User: The target is the ricin B lectin domain-containing protein from Amanita thiersii Skay4041.

Target sequence: MSESLQSGHYFIYHGNDLVGRDRREDRSLLPKHIFNKTDDKEPQWTIEALHDGRYKLYARGSPTGVEKGHVVAFLINQARAEEWHITPIRGLKGEYEISSGSKAFWEVSEPGKHSMIKAVPSTGRPEKETIPNPRFIFKIVAVPVGHEE

Starting minibinder: MREEFLKLLKKYLPKDIVVIDPYGNTKLFTPSDLEKILREYSNYGEFEYDKKYDTLVAYLKEDGENQ

This is the structural model for those sequences.
Amino acid sequence: MSESLQSGHYFIYHGNDLVGRDRREDRSLLPKHIFNKTDDKEPQWTIEALHDGRYKLYARGSPTGVEKGHVVAFLINQARAEEWHITPIRGLKGEYEISSGSKAFWEVSEPGKHSMIKAVPSTGRPEKETIPNPRFIFKIVAVPVGHEE
Amino acid sequence: MREEFLKLLKKYLPKDIVVIDPYGNTKLFTPSDLEKILREYSNYGEFEYDKKYDTLVAYLKEDGENQ
């Protein structure tokens, strides 16, 4: 009920680390990686809720999808972007798994470190699920009113 | 710089236009969006044509600089 996200602006965290595009990027139009512990101090995301309950996630205005096993933002060729499922974690308020079908779950492979966010298939996830795996858990927090630009 | 933007559009006839603000926010447009682009953005700083992607990139300046 109150766990579905509305369209708006958000920060995404893994633990206490911010997730997003790095501030330092080359000036090419190639897809840009999404990092855990990004060097951007305020990596705002735009989240667009779709009619079917899925979401588009924009990193600095570019919609995200998958390239070669990683989550990336597409500056061009944006039809490649994914429509993500954002699934609440039972018992963990404000925390979610982010995925596209069974093929692409967001994963932090090196918690606490600057690292590219992976997009891993469900078959690459641990089979024992009595405790949620923190590598796949993201906190999504609305940007406070008056902080937006 | 608006005139330079229009000159480069006529010169390159790009498939796409990308606008990048000083904070790195990016927005993808096509040439059919030209009137929308000109209404939304006014402080153009520099331009770059990317031949590989047939895309004209417009970099905006900080607000309140040069008019």

Reply: Every structure and binding outcome here is computed rather than measured.

User: The first trial is L28W. The binder's L28, on strand 2, rests against target I76 and Q78. Is the mutation harmful or helpful?

Reply: Very harmful, the predictions say. No reliable bound structure emerges, perhaps because tryptophan is too bulky here.

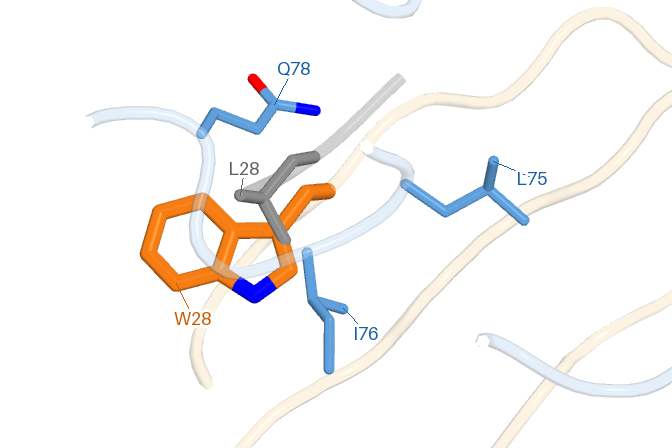
L28W beside target L75, I76 and Q78, with the old side chain gray, the new one orange and the target's residues blue. Throughout, dashed lines are the polar contacts of just the one model drawn; the text goes by what most predictions agree on, which may be fewer bonds.

User: The binder's loop residue Y23 grazes target R23 and R60. Its T26, on strand 2, touches target L75 and hydrogen-bonds to S62 and R60's backbone. Would you expect Y23R with T26S to loosen the hold?

Reply: No, the predicted hold tightens, making this the incumbent. The new arginine only brushes target E42 and R60. S26 keeps the backbone pairing with R60 and the bond to S62, but loses L75 and the side-chain bond to R60. These contacts don't explain the gain, and neither mutation can be credited alone.

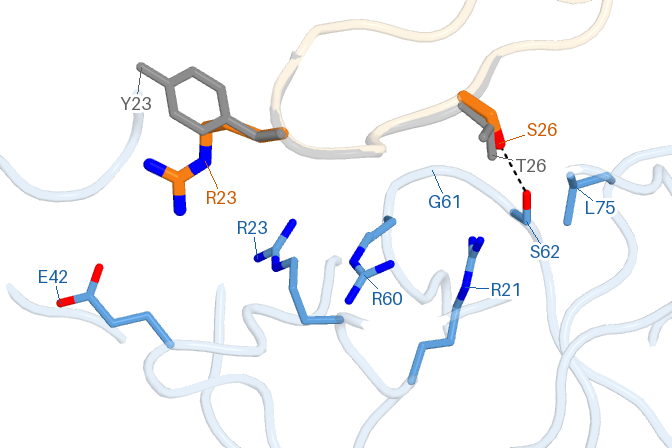
T26S and Y23R with target R23, E42, R60, S62 and L75.

User: The binder's D63 lies in a loop without lasting target contact. Is the D63E variant a stronger binder?

Reply: No, it is predicted to bind about as well. E63 keeps the charge and also stays clear of the target. The incumbent stands.

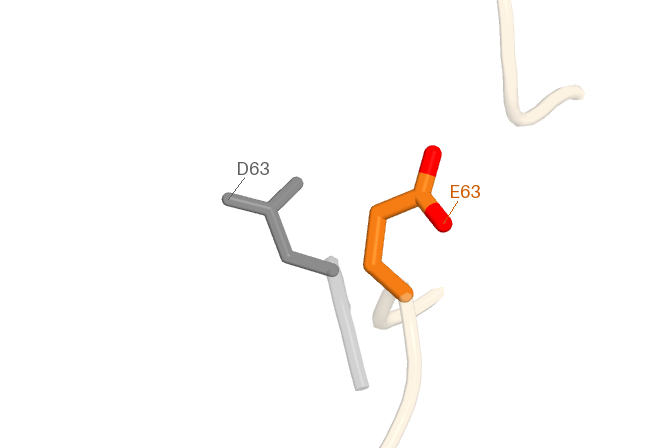
D63E, with no target residue near enough to draw.

User: The binder's S26 bonds to target R60 and S62, and its T55, on strand 4, touches target L29. True or false: S26A with T55L weakens binding.

Reply: True, predicted binding is far weaker, with no dependable pose. Alanine lacks serine's hydroxyl and leucine may crowd L29, but either could be responsible.

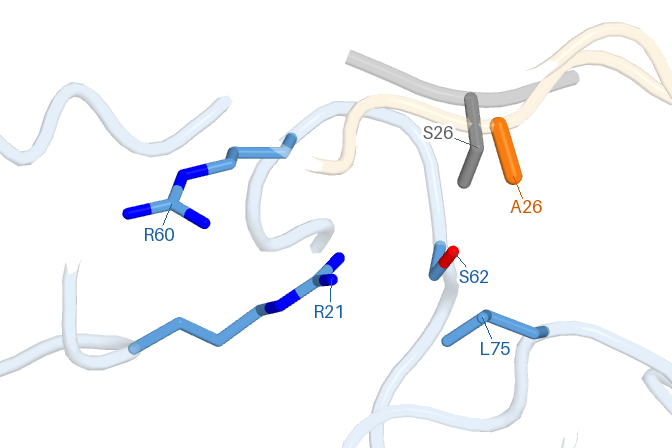
S26A with target R21, R60, S62 and L75.

User: The binder's Y59, on strand 4, lies against target R27. Does Y59I harm or help?

Reply: It does great harm in the model, which finds no convincing complex. A flat aromatic ring can stack against arginine, and branched isoleucine probably cannot replace it.

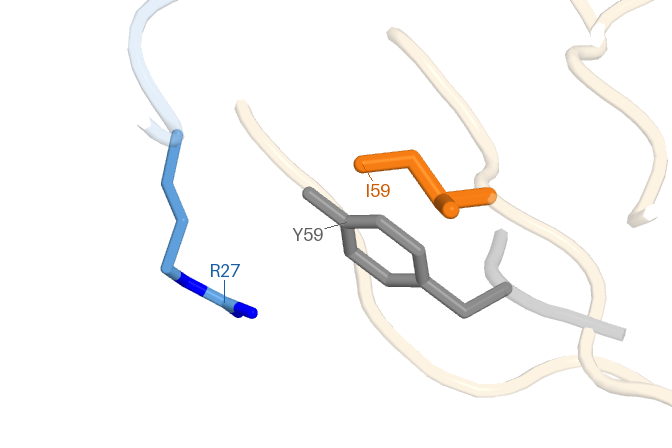
Y59I with target R27.

User: The binder's N25, on strand 2, leans on target R60. Would N25Q loosen the hold?

Reply: No, the computed hold is about the same. Q25 still meets R60 and adds a hydrogen bond to target G61's backbone, which may be too exposed to water to add much. N25 stays.

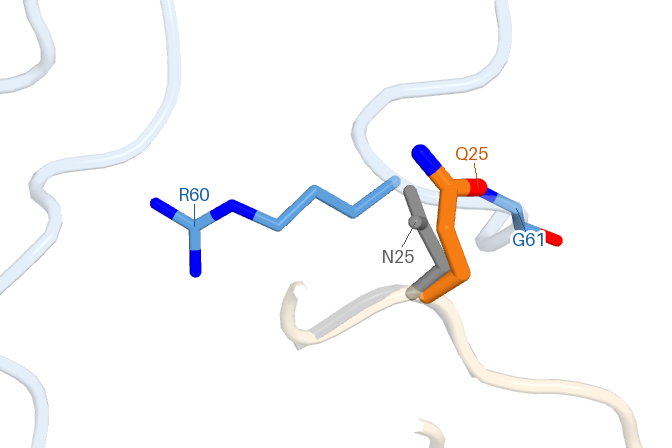
N25Q with target R60 and G61.

User: The binder's loop residue Y53 covers target L29, L30 and I76. Is Y53T a stronger binder?

Reply: No, its predicted binding is similar. T53 retains only I76, suggesting that the ring's other contacts are dispensable. The incumbent keeps Y53.

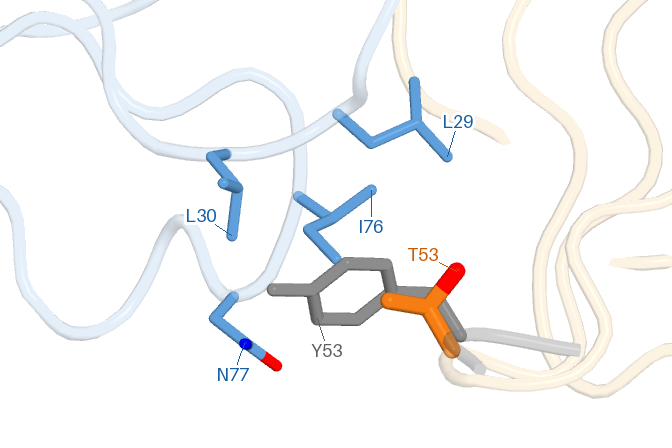
Y53T with target L29, L30, I76 and N77.

User: True or false: L28K, replacing the binder's leucine against target I76 and Q78, weakens binding.

Reply: True, the model has it weaker. K28 touches I76 and hydrogen-bonds to its backbone, but loses Q78. A charged side chain probably suits this largely nonpolar spot less well.

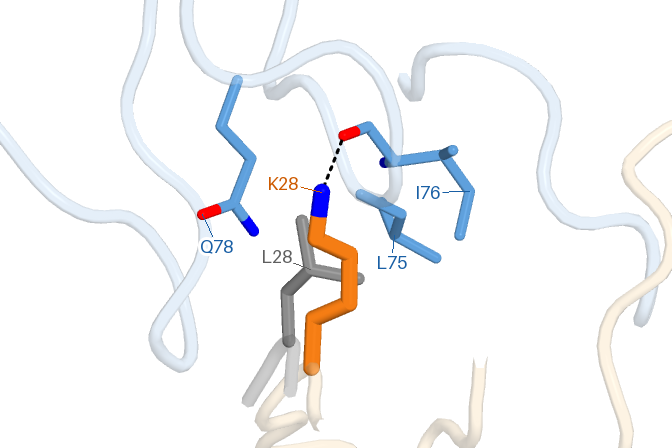
L28K with target L75, I76 and Q78.

User: The binder's N25 touches target R60, and its L28 touches I76 and Q78. Is N25Y with L28D harmful or helpful?

Reply: Harmful, by prediction. Both new residues keep those partners, while binder V18 gains target L29 and binder R23 bonds to target E149's backbone. Aspartate beside nonpolar I76 may be costly, but the mutations aren't separated.

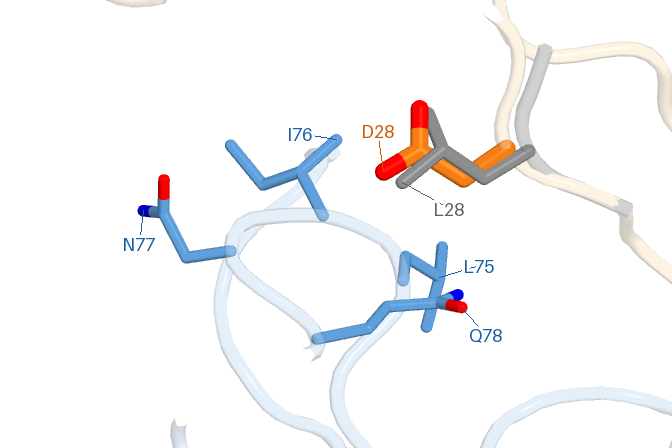
L28D with target L75, I76, N77 and Q78.

User: Would L28A, shortening that same binder side chain against target I76 and Q78, loosen the hold?

Reply: Yes, it is expected to loosen. A28 loses I76 and only skims target L75 and Q78. Taken with tryptophan and lysine, this suggests the position needs a medium-sized nonpolar residue.

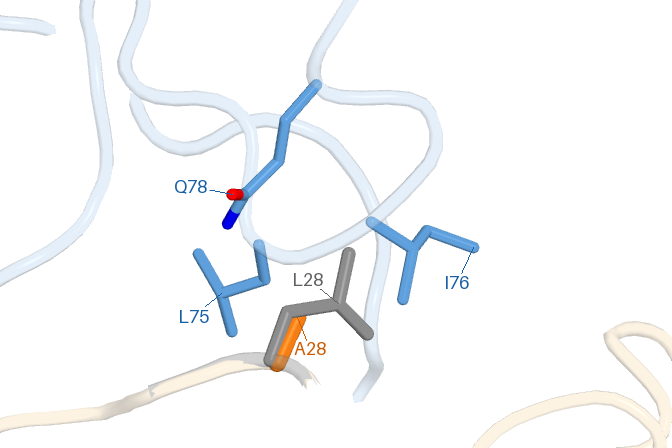
L28A with target L75, I76 and Q78.

User: Y53W changes the binder's ring over target L29, L30 and I76. Is that a stronger binder?

Reply: No, it is modelled as weaker. W53 keeps L29 and I76 but loses L30. Since threonine loses L30 harmlessly, awkward bulk is the likelier cause.

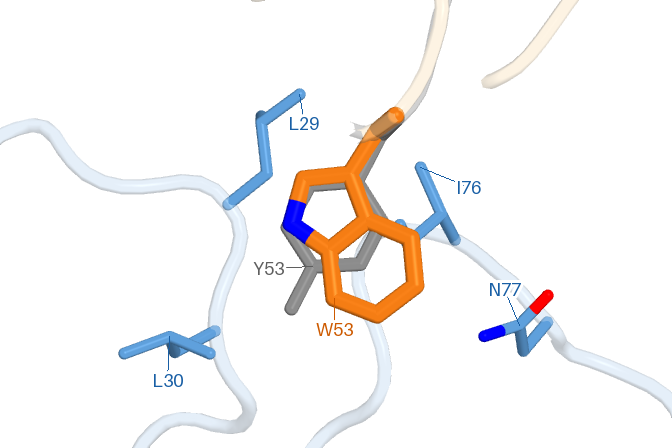
Y53W with target L29, L30, I76 and N77.

User: The binder's D50, on strand 3, sits against target L29. True or false: D50Q weakens binding.

Reply: True, and drastically in the prediction, which yields no trustworthy pose. The L29 contact alone doesn't explain this; aspartate's short reach or charge may help shape the neighbouring binder loop.

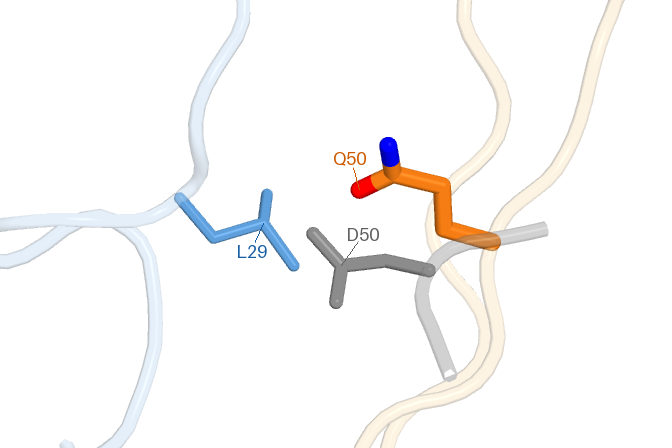
D50Q with target L29.

User: The binder's D16, on strand 1, has no persistent target contact. Is D16N harmful or helpful?

Reply: Helpful, according to the model, and it joins the incumbent. N16 settles against target I76, while binder L28 loses that contact. A neutral amide may approach a nonpolar surface more easily than a charged carboxylate.

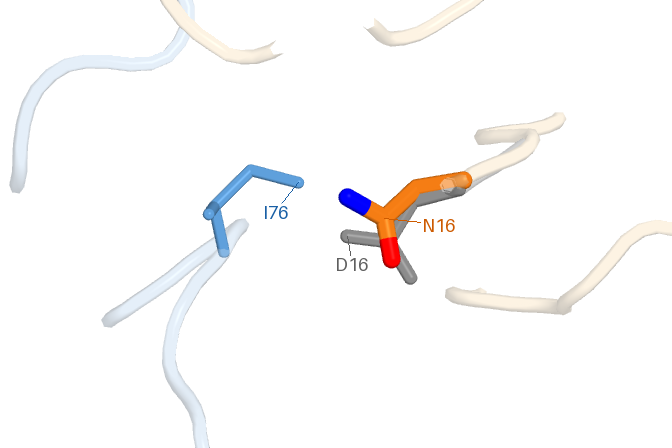
D16N with target I76.

User: The backbone of binder R23 now hydrogen-bonds to the target's own R23. Would R23Q loosen the hold?

Reply: No, the predicted hold hardly changes. Q23 keeps the bond, as a backbone interaction allows, so the positive charge seems unnecessary. The arginine stays nonetheless.

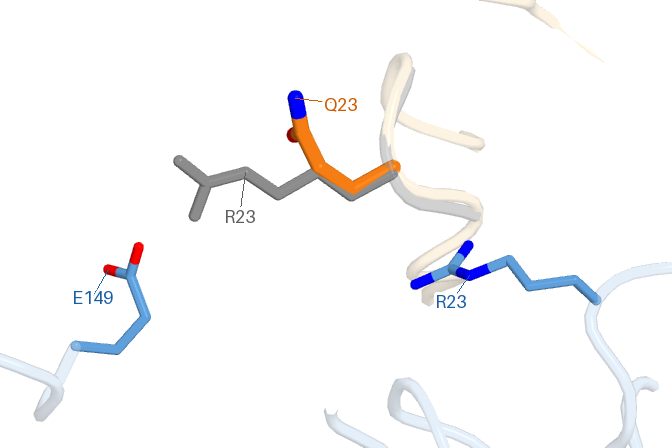
R23Q with target R23 and E149.

User: The binder's V18, on strand 1, just reaches target L75 and I76. Is V18I a stronger binder?

Reply: Yes, it is computed to be stronger and becomes the incumbent. I18 presses against L75, and binder L28 regains I76. The extra carbon probably fills a gap while preserving the branched shape that strands favor.

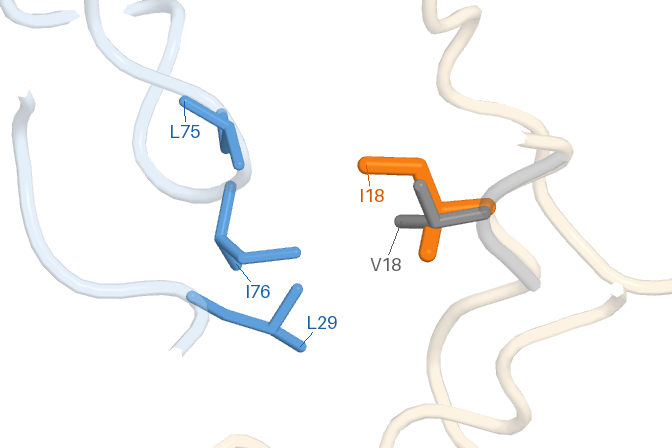
V18I with target L29, L75 and I76.

User: The binder's S26 bonds to target R60 and S62, and its L28 contacts I76 and Q78. True or false: S26E with L28F weakens binding.

Reply: True, predicted binding falls. E26 keeps those bonds, touches target L75 and forms a salt bridge with target R21; F28 keeps leucine's partners. Binder I18 gains target L29 and binder R23 reaches target E148 and E149, but binder N25 loses R60. The larger side chains may shift the fit, though neither can be singled out.

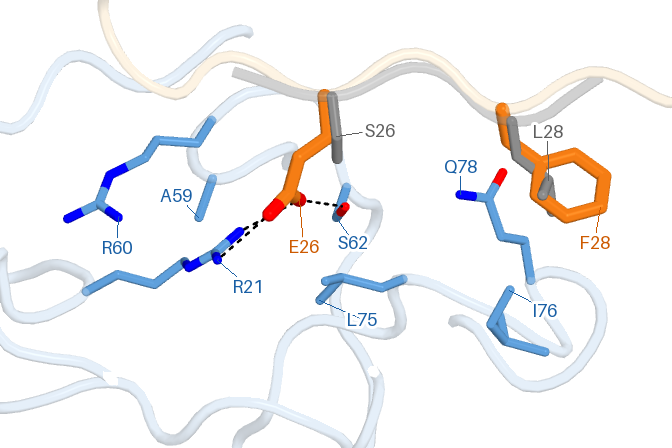
S26E and L28F with target R21, R60, S62, L75, I76 and Q78.

User: The binder's E46, on strand 3, forms a salt bridge with target R27. Is E46M harmful or helpful?

Reply: Neither, the model suggests. M46 scarcely meets R27 and binder Y59 loses it, but binder E48 takes up the salt bridge, perhaps compensating. E46 stays.

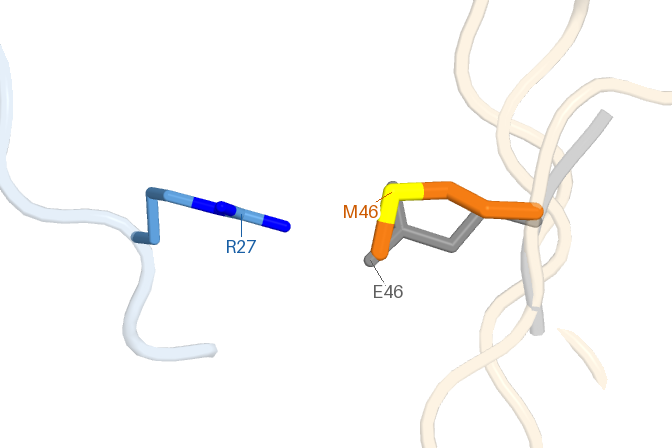
E46M with target R27.

User: Which design is best overall?

Reply: The incumbent carrying D16N, V18I, Y23R and T26S. It has a confidently modelled interface and is predicted to bind far better than the start.

Final sequence: MREEFLKLLKKYLPKNIIVIDPRGNSKLFTPSDLEKILREYSNYGEFEYDKKYDTLVAYLKEDGENQ

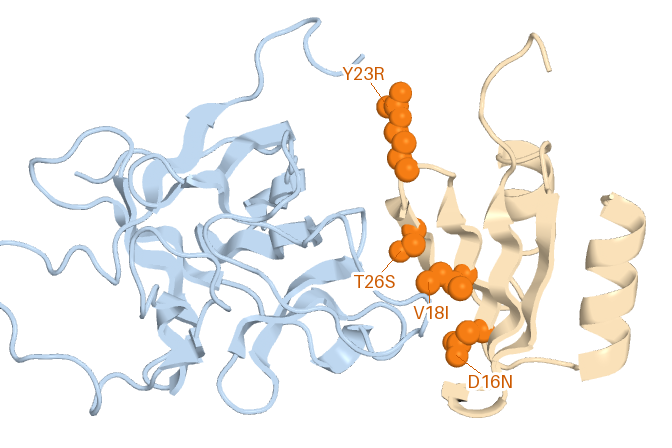
The final complex, with the target pale blue, the binder pale orange and side chains that differ from the start as orange spheres.

User: What does this target want from a binder?

Reply: The predictions favor nonpolar side chains of moderate size against target L75 and I76: isoleucine at binder position 18 and leucine at 28. Neutral asparagine is preferred to aspartate at 16, although its I76 contact doesn't persist in the final model.

Binder strand 2 pairs with target R60's backbone through position 26, where serine also bonds to target S62. Target L29 is covered by binder D50, Y53, T55 and V57, while target R27 meets the ring of binder Y59 and a glutamate, either E46 or E48.

Binder positions 23, 25 and 63 tolerate the conservative or polar swaps tried, and 53 accepts threonine. The predictions argue against tryptophan at 28 or 53, lysine or alanine at 28, glutamine at 50 and isoleucine at 59, as well as the pairs S26A with T55L, N25Y with L28D, and S26E with L28F.